# Editing a minibinder against a phosphohistidine phosphatase

The surface this binder covers, on a phosphohistidine phosphatase from Streptosporangiales, is made of short helical stretches and the loops around them. It mixes hydrophobic patches with charged side chains and exposed backbone.

Target sequence: MNTLIVLRHAKAAHVPGLADRQRPLTDRGEGDAGRAGDTLKSLGFSPDLVLCSPSERTRRTAELALAELSPDAPVHIETDIYEAYPDELVELIRRTGDEVSTLLLVGHNPGVHELVVSLTLARDLDKFPPGAFAVIETTEAWPDLGPGDGRLTHRWNPKD

Starting binder, 64 residues: MNFSKSQLRRALAFYLAYDSYRRSGGRKRARFTAEELEKMERNYDYLSRLYAEYKRNKDFYKPE

Predicted structure:
């Protein structure tokens, strides 16, 4: 059995004149990223591999979430996540080696929200706010994973 | 014909799962209702074109 954890980067600032990729987390966002990691740890998850978008907000979110959760997990910066459609995210995930049991993907809406819905057919996931995560279980090997093959086992939003 | 942005995104997410189900000859176990299967089958060509349009229009998939 394989586990995919999908994490939307935490709340980020809009800084006049700063490129989108360079937008930093807010103070709230930094706290929320740490709490997402703490929550995943308390649920018993330990990512073996992390795929992360190149943006500042996703990298900082991953850094803060992983600090106590899985500090030694390899983190691969994947430029293709930044503007990925859900089917492109599935293709990236399918390349994961069979030694990985738990994969963490850190990305952006709308792509990650739609990825979760397409993999699981979740009918009550109308929002996927900054810092939210979803835990998806599948019996498929990574190369065989596709839309509809996942079961949504946990979801978490930073507030509410 | 004119869905809200969020309605279209949801429909397209389900379309991806339906496309996978269809390509498998129905062997993949997707948990669609009978009503959902009927809607997806009826709208398959339309949703396929919309997804292609979404990929051409970066404004729909700008990272947030």
């Amino acid at each position: 059995m394989n586990t995919l954890i999908v994490l939307r980067h935490a709340k980020a600032a809009h800084v006049p004149g700063l490129a989108d990729r360079q937008r930093p987390l807010t103070d709230r966002g930094e706290g929320d990223a740490g709490r997402a990691g703490d929550t995943l740890k308390s649920l018993g998850f330990s990512p073996d591999l992390v795929l992360c978008s190149p943006s500042e907000r996703t990298r900082r979110t991953a850094e803060l979430a992983l600090a106590e959760l899985s500090p030694d997990a390899p983190v691969h910066i994947e430029t293709d996540i930044y503007e990925a459609y859900p089917d492109e995210l599935v293709e990236l995930i399918r390349r994961t080696g069979d030694e990985v049991s738990t994969l963490l993907l850190v990305g952006h809406n709308p792509g990650v929200h739609e990825l979760v819905v397409s993999l699981t057919l979740a009918r009550d996931l109308d929002k996927f706010p900054p810092g939210a995560f979803a835990v998806i279980e599948t019996t498929e090997a990574w190369p065989d994973l596709g839309p509809g093959d996942g079961r949504l086992t946990h979801r978490w939003n930073p507030k509410d | 014909m004119n869905f809200s942005k969020s309605q279209l995104r949801r429909a397209l997410a389900f379309y991806l799962a339906y496309d996978s189900y269809r390509r498998s000859g129905g062997r993949k176990r997707a948990r669609f209702t009978a009503e959902e299967l009927e809607k997806m089958e009826r709208n398959y060509d339309y949703l396929s074109r919309l997804y292609a349009e979404y990929k051409r229009n970066k404004d729909f998939y700008k990272p947030e």

All structures and binding effects here are predictions, obtained by scoring modelled interfaces, and none is measured. Each variant is made from the incumbent, the best design so far, and compared with it. Edited residues always belong to the binder, and the partners they contact belong to the target.

## Phe14Leu + Tyr61Gln

Phe14, in the first helix, rests on the target's Val117, Leu121 and Arg123. Tyr61, in the C-terminal tail, lies against Tyr85, Pro86, Pro110, Gly111 and Glu114. What happens when both rings are replaced?

The variant is predicted to bind worse. Leu14 reaches only Leu121, while Gln61 keeps Tyr85 and hydrogen-bonds to Glu114. Lost aromatic surface is a likely cause, though either edit could be responsible.

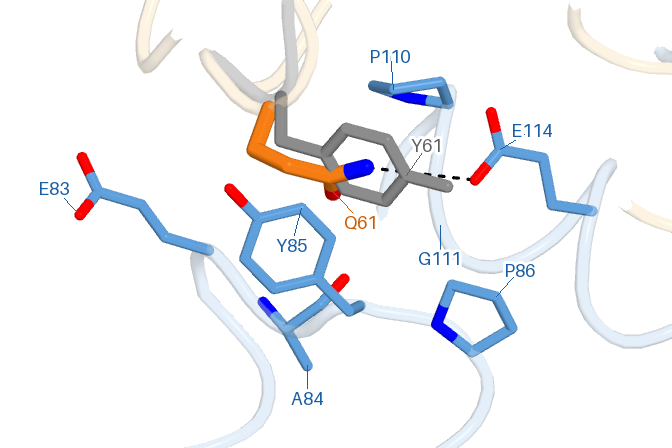
Tyr61Gln near the target's Tyr85, Pro86, Pro110 and Glu114, with the old side chain in gray, the new one in orange and target residues in blue. Throughout, dashed lines are the polar contacts of just the one model drawn; the discussion ignores those that don't recur across predictions.

## Arg29Ser

Arg29, in the loop between the helices, makes no lasting contact with the target. Does its charge matter?

The edit is predicted to be harmless, and the incumbent stays. Ser29 also stays clear of the target, so this position seems to contribute little.

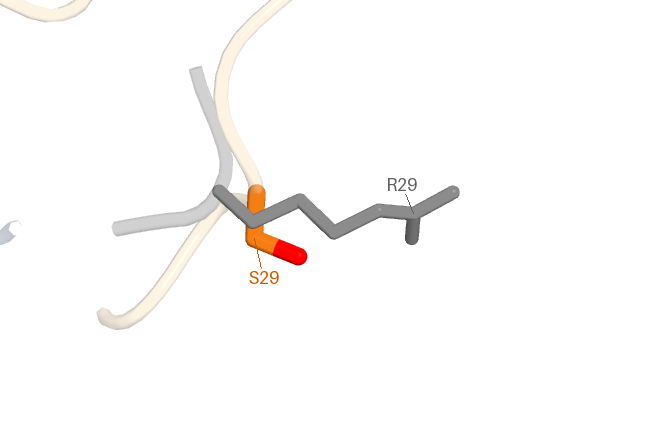
Arg29Ser, with no target residue near enough to draw.

## Thr33Val + Tyr51His

Thr33, in the same loop, grazes the target's Arg123. Tyr51, in the second helix, contacts Tyr85 and Asp87 and hydrogen-bonds to the latter. How do valine and histidine compare?

Predicted affinity falls sharply. Val33 settles against Arg123, but His51 loses hold of the target, and the binder's Leu16 slips off Ser118 and Pro147. Histidine is probably too short to do tyrosine's job, although the pair leaves that unproven.

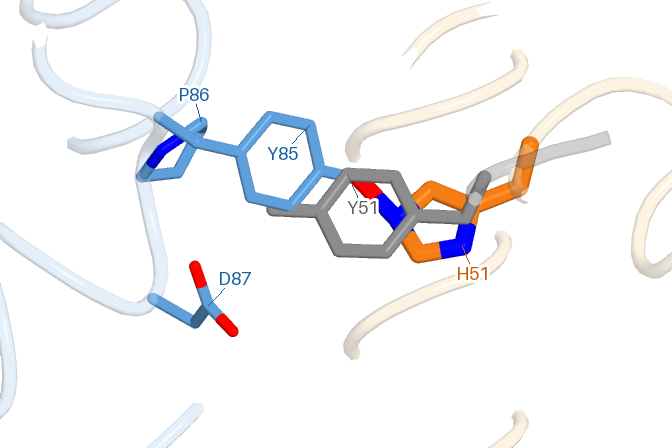
Tyr51His beside the target's Tyr85, Pro86 and Asp87.

## Leu16Asn + Arg56Lys

Leu16, in the first helix, touches the target's Pro86, Ser118 and Pro147, while Arg56, in the second, has no regular partner. What comes of a polar residue at 16 and a different base at 56?

The variant scores about level with the incumbent and is not kept. Asn16 retains only Pro147, and Lys56 stays unengaged. Leucine's other contacts appear dispensable.

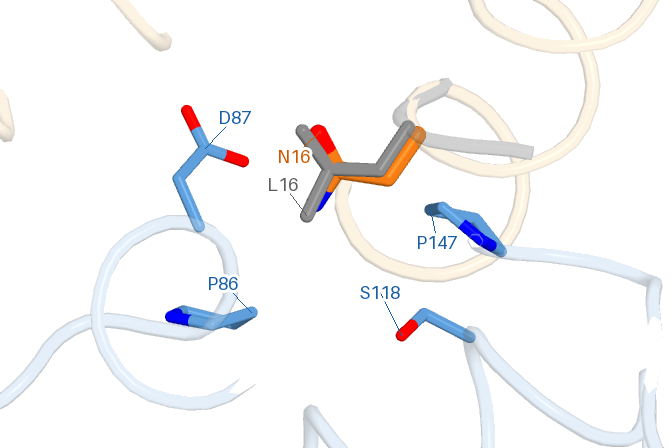
Leu16Asn among the target's Pro86, Asp87, Ser118 and Pro147.

## Arg10Leu + Phe14Tyr

Arg10, in the first helix, hydrogen-bonds to the backbone of the target's Arg123, and Phe14 covers Val117, Leu121 and Arg123. What if one loses its polar group and the other gains one?

The pair is predicted to be harmful. Leu10 meets Val117, and Tyr14 keeps Val117 and Leu121 while bonding to the backbone of Ala122. Both let go of Arg123, which may cost more than the new contacts return.

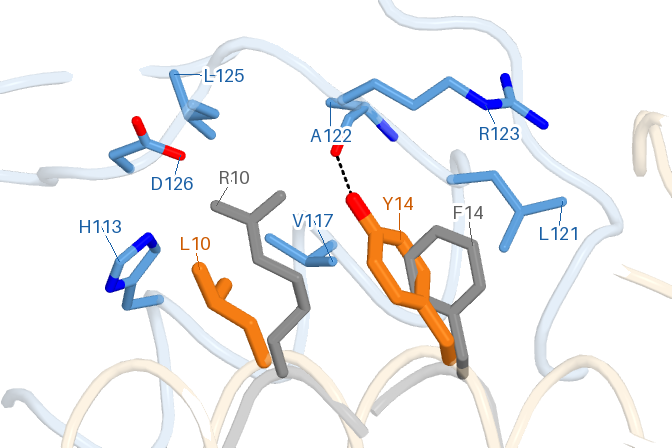
Arg10Leu + Phe14Tyr near the target's Val117, Leu121, Ala122 and Arg123.

## Ala13Gln + Lys55Tyr

Ala13, in the first helix, sits against the target's Val117 and Ser118. Lys55, in the second, lies along Tyr85, bonds to it through the backbone and forms a salt bridge with Asp87. How do bulkier residues fare?

This variant scores below the incumbent. Gln13 additionally reaches Pro86 and Glu114, but the binder's Phe14 loses Val117 and Leu16 loses Ser118. Tyr55 trades the salt bridge for a hydrogen bond to Glu88. Crowding at 13, the lost charge at 55, or both could explain it.

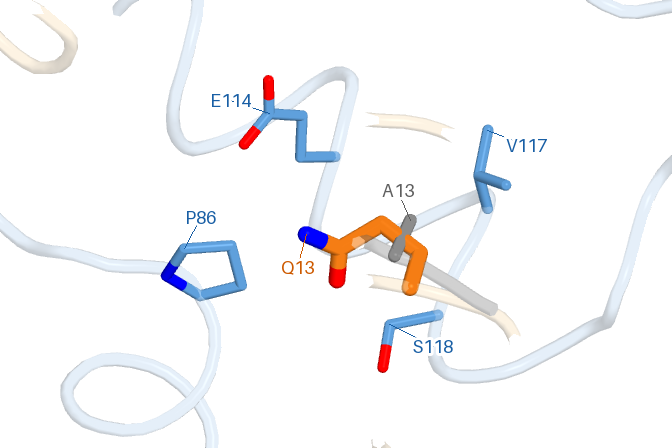
Ala13Gln with the target's Pro86, Glu114, Val117 and Ser118.

## Lys28Ala + Lys55Phe

Lys28, in the central loop, pairs with the target's Asp149, as Lys55 does with Asp87. Can nonpolar residues stand in for them?

The variant is predicted to bind far worse. No reliable bound arrangement emerges, so new contacts cannot be read. Removing salt bridges on both sides of the site is a plausible cause.

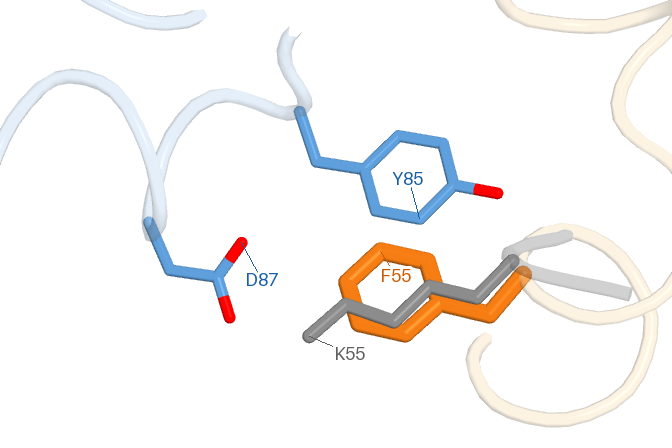
Lys55Phe beside the target's Tyr85 and Asp87.

## Ala17Arg

Ala17, in the first helix, faces the target's Leu121 and Pro147. What does a long, charged side chain do here?

Predicted affinity falls steeply, and the binder's placement becomes uncertain. Arginine probably finds neither room nor a compensating charge in this hydrophobic spot.

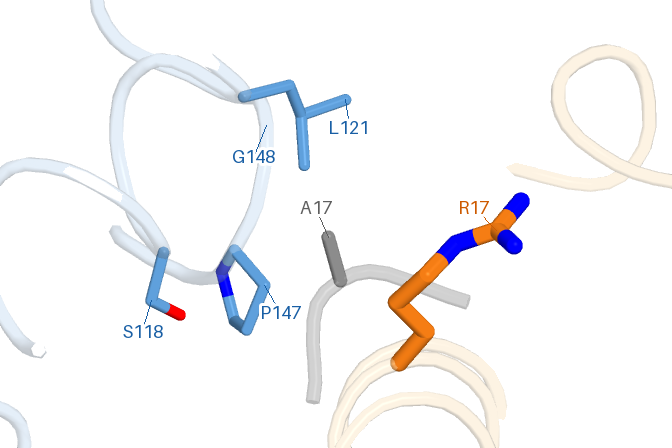
Ala17Arg near the target's Ser118, Leu121, Pro147 and Gly148.

## Ala13His

Ala13 lies against the target's Val117 and Ser118. How does a ring fare there, with nothing else changed?

The edit is predicted to be very harmful, and the modelled complex is too uncertain to interpret. Together with the glutamine variant, this suggests the helices approach too closely here for a large side chain.

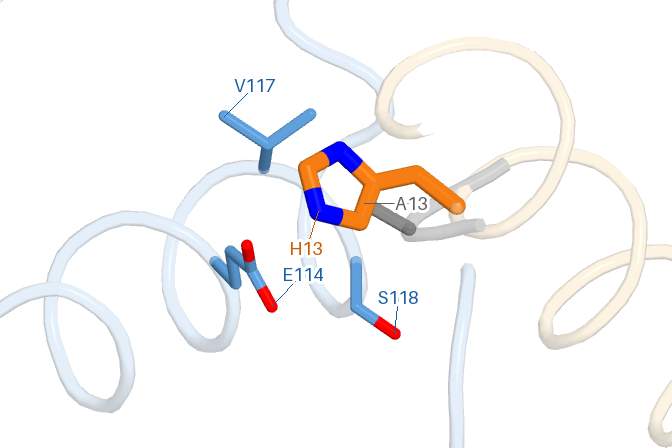
Ala13His against the target's Glu114, Val117 and Ser118.

## Glu64Trp

Glu64, the binder's last residue, forms a salt bridge with the target's Arg8, touches Asn109 and makes backbone hydrogen bonds with Arg57 and Asn109. What happens when the acid becomes a large aromatic?

Predicted affinity is essentially unchanged, so Glu64 stays. Trp64 lies against Arg8, Asn109 and Pro110, and its backbone bonds to Arg8, His9 and Asn109. Packing and backbone bonds seem to make up for the salt bridge.

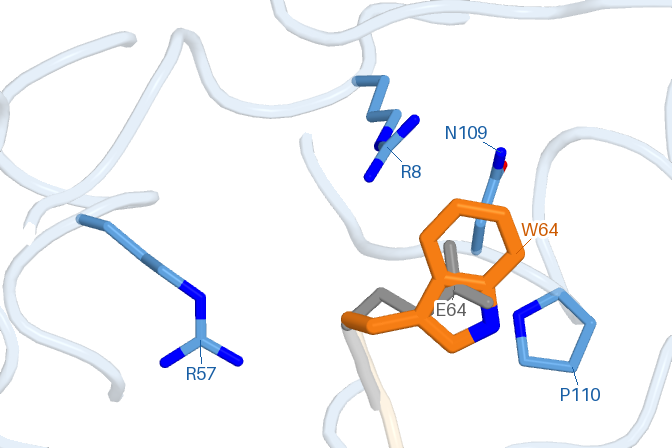
Glu64Trp among the target's Arg8, Arg57, Asn109 and Pro110.

## Tyr54Arg + Pro63Val

Tyr54, in the second helix, bonds to the target's Tyr85 through its backbone. Pro63, in the tail, touches Tyr82, Glu83 and His108. What do arginine and valine bring?

The variant is predicted to bind better and becomes the incumbent. Arg54 keeps the backbone bond and adds a salt bridge with Glu114, while Val63 keeps proline's partners. The binder's Tyr61 gives up Pro86 and Glu114 but now hydrogen-bonds to the backbone of Ala84 and Gly111. The new charge pair and the reseated tail may both contribute.

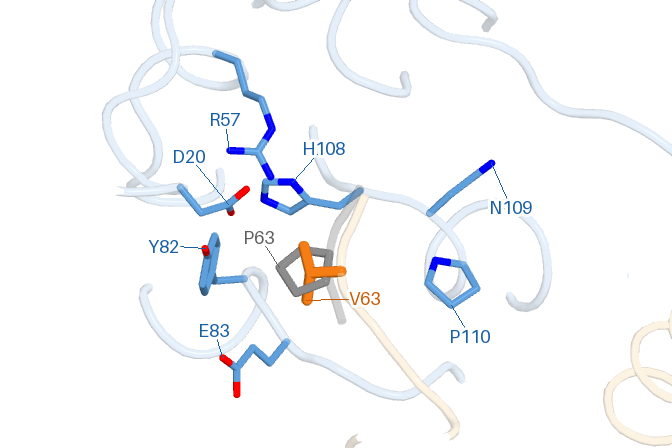
Pro63Val near the target's Tyr82, Glu83 and His108.

## Phe32Arg

Phe32, in the central loop, leans on the target's Leu121. Can arginine take its place?

The variant scores far below the new incumbent. Arg32 leaves Leu121 and only brushes Gly148, while the binder's Arg10 swaps the Arg123 backbone for a salt bridge with Asp126. Losing the hydrophobic contact probably lets the binder shift.

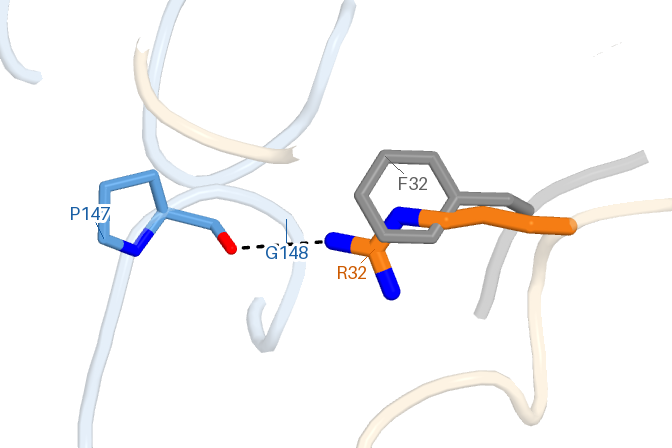
Phe32Arg near the target's Pro147 and Gly148, with the old binder laid onto the new pose.

## Lys62Asn

Lys62, in the tail, only skims the target's Asn109 and Pro110. Does a shorter, neutral residue change anything?

The edit is predicted to be harmless but no gain, and is not kept. Asn62 skims the same residues, suggesting that this side chain matters little.

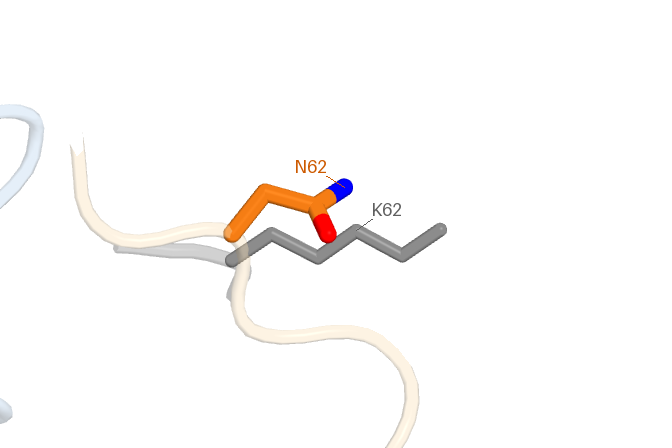
Lys62Asn, with no target residue close enough to show.

## Arg31Met + Tyr61Met

In the incumbent, Arg31 of the central loop hydrogen-bonds to the backbone of the target's Thr120, Gly148 and Gly150, and its own backbone bonds to Arg123. Tyr61 bonds to the backbone of Ala84 and Gly111 and touches Tyr85 and Pro110. How does methionine serve at both?

Predicted affinity falls a long way. Met31 touches Leu121 and Gly148 and keeps the Arg123 bond, and Met61 still meets Tyr85 and Pro110. All their side-chain hydrogen bonds are gone, however, which likely explains the drop without showing which position matters more.

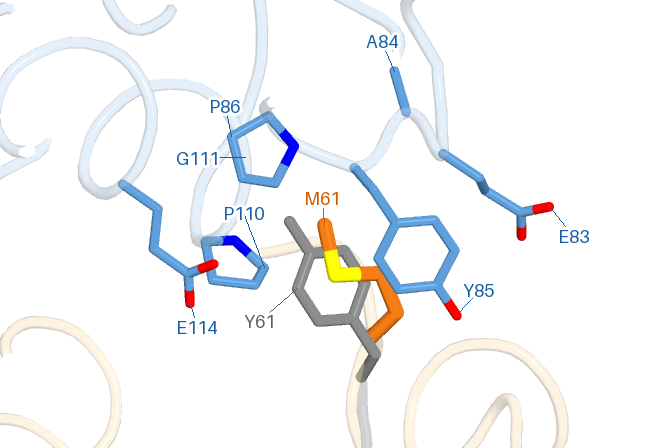
Tyr61Met near the target's Ala84, Tyr85, Pro110 and Gly111.

## Arg54Gly

Arg54 pairs with the target's Glu114 and bonds through its backbone to Tyr85. What happens without its side chain?

The variant is predicted to bind worse. Gly54 keeps the backbone bond, but the salt bridge disappears, as do Tyr61's bonds to Ala84 and Gly111. This supports a role for arginine in the earlier gain, though glycine may also loosen the helix.

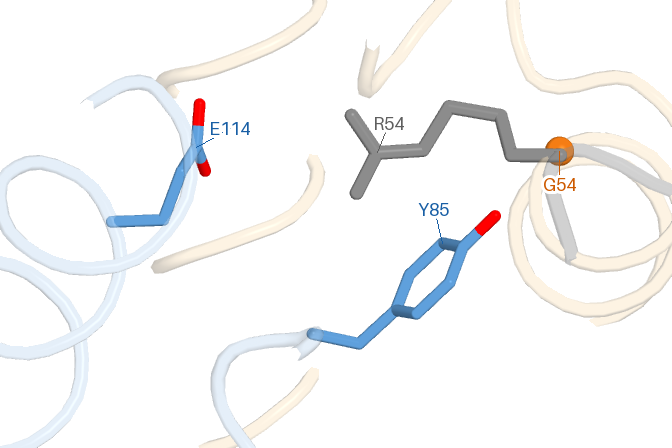
Arg54Gly with the target's Tyr85 and Glu114.

## Lys28Ile

Lys28 forms a salt bridge with the target's Asp149 and hydrogen-bonds to the backbone of Pro147. Does a branched hydrophobic residue suit this spot?

The edit is predicted to be harmful. Ile28 makes only glancing contact with either residue, and the binder's Leu16 loses Pro147. As the alanine variant hinted, this edge appears to favor a positive charge.

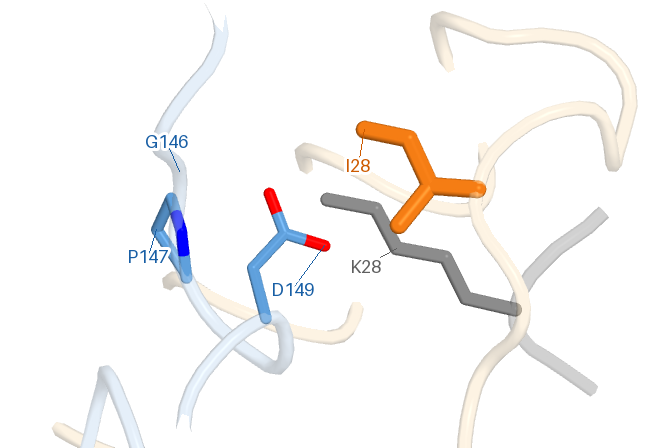
Lys28Ile near the target's Gly146, Pro147 and Asp149.

## Arg31His + Lys55Tyr

Arg31 reaches the backbone of the target's Thr120, Gly148 and Gly150. Lys55 lies along Tyr85 and now pairs with Asp87 and Glu88. How do polar rings compare?

The variant scores far below the incumbent. His31 retains only its backbone bond to Arg123, and Tyr55 stays on Tyr85 with a hydrogen bond to Asp87 in place of the salt bridges. Both losses may count, since neither position is ever edited alone.

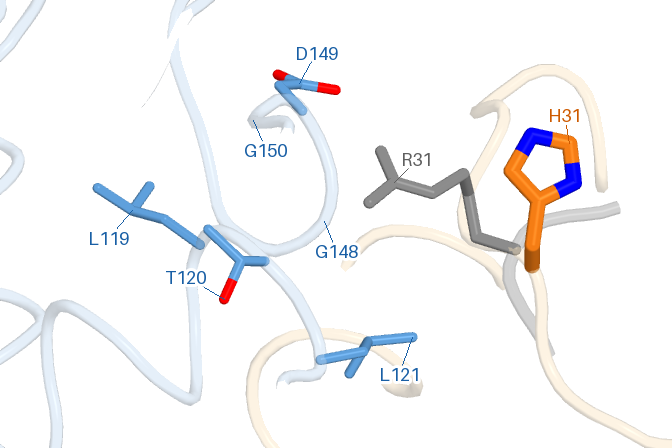
Arg31His near the target's Thr120, Gly148 and Gly150.

## Phe60Leu

Phe60, in the tail next to Tyr61, has no persistent target contact. What does leucine do there?

The edit is predicted to be helpful, and this variant becomes the incumbent. Leu60 does not engage the target either, so the contacts do not explain the gain.

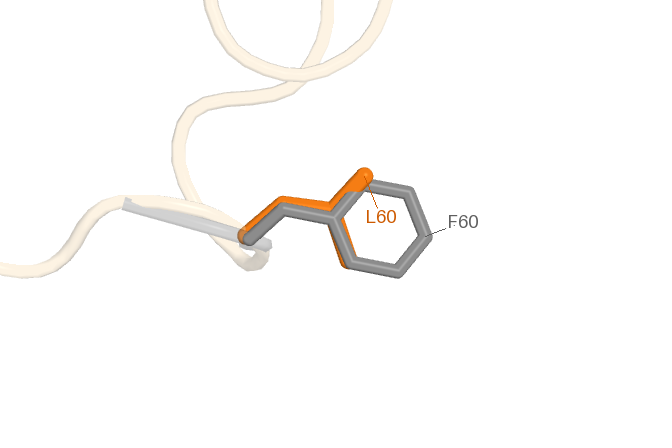
Phe60Leu, with no target residue within drawing range.

## What this target wants from a binder

The best design carries Tyr54Arg + Phe60Leu + Pro63Val. It is predicted to bind far better than the starting binder, with a confidently modelled interface.

Final sequence: MNFSKSQLRRALAFYLAYDSYRRSGGRKRARFTAEELEKMERNYDYLSRLYAERKRNKDLYKVE

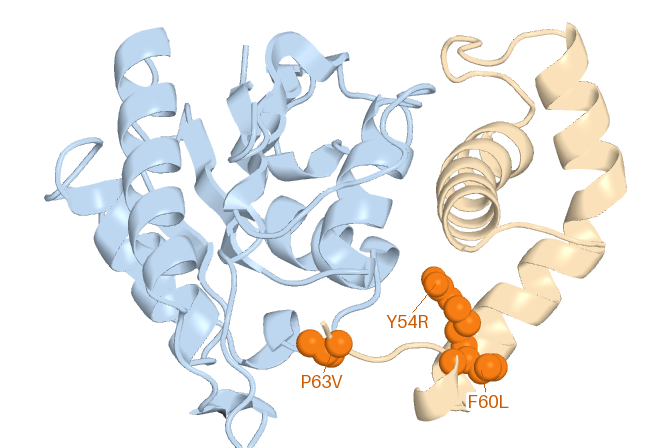
The final complex, with the target in pale blue, the binder in pale orange and side chains that differ from the start as orange spheres.

The predictions favor small residues at binder positions 13 and 17, where the first helix lies against the target's Val117, Ser118, Leu121 and Pro147, and hydrophobic cover for Leu121 from Phe32 and probably Phe14. Around this core they favor long, positive side chains: Lys28 for the target's Asp149 and Arg54 for its Glu114.

Paired edits suggest, less firmly, keeping Lys55 and Tyr51 for Asp87, Arg10 for the Arg123 backbone, Arg31 for the backbone around Gly148, and Tyr61 for its ring and hydroxyl between Tyr85 and Pro110. Leucine is preferred to phenylalanine at 60 for unclear reasons, and valine fits at 63. Positions 16, 29, 56, 62 and 64 tolerate the replacements tried.

The changes to avoid, according to the predictions, are bulk at 13 or 17, arginine at 32, and loss of the side chains that pair with Glu114 and Asp149 or reach the target's exposed backbone.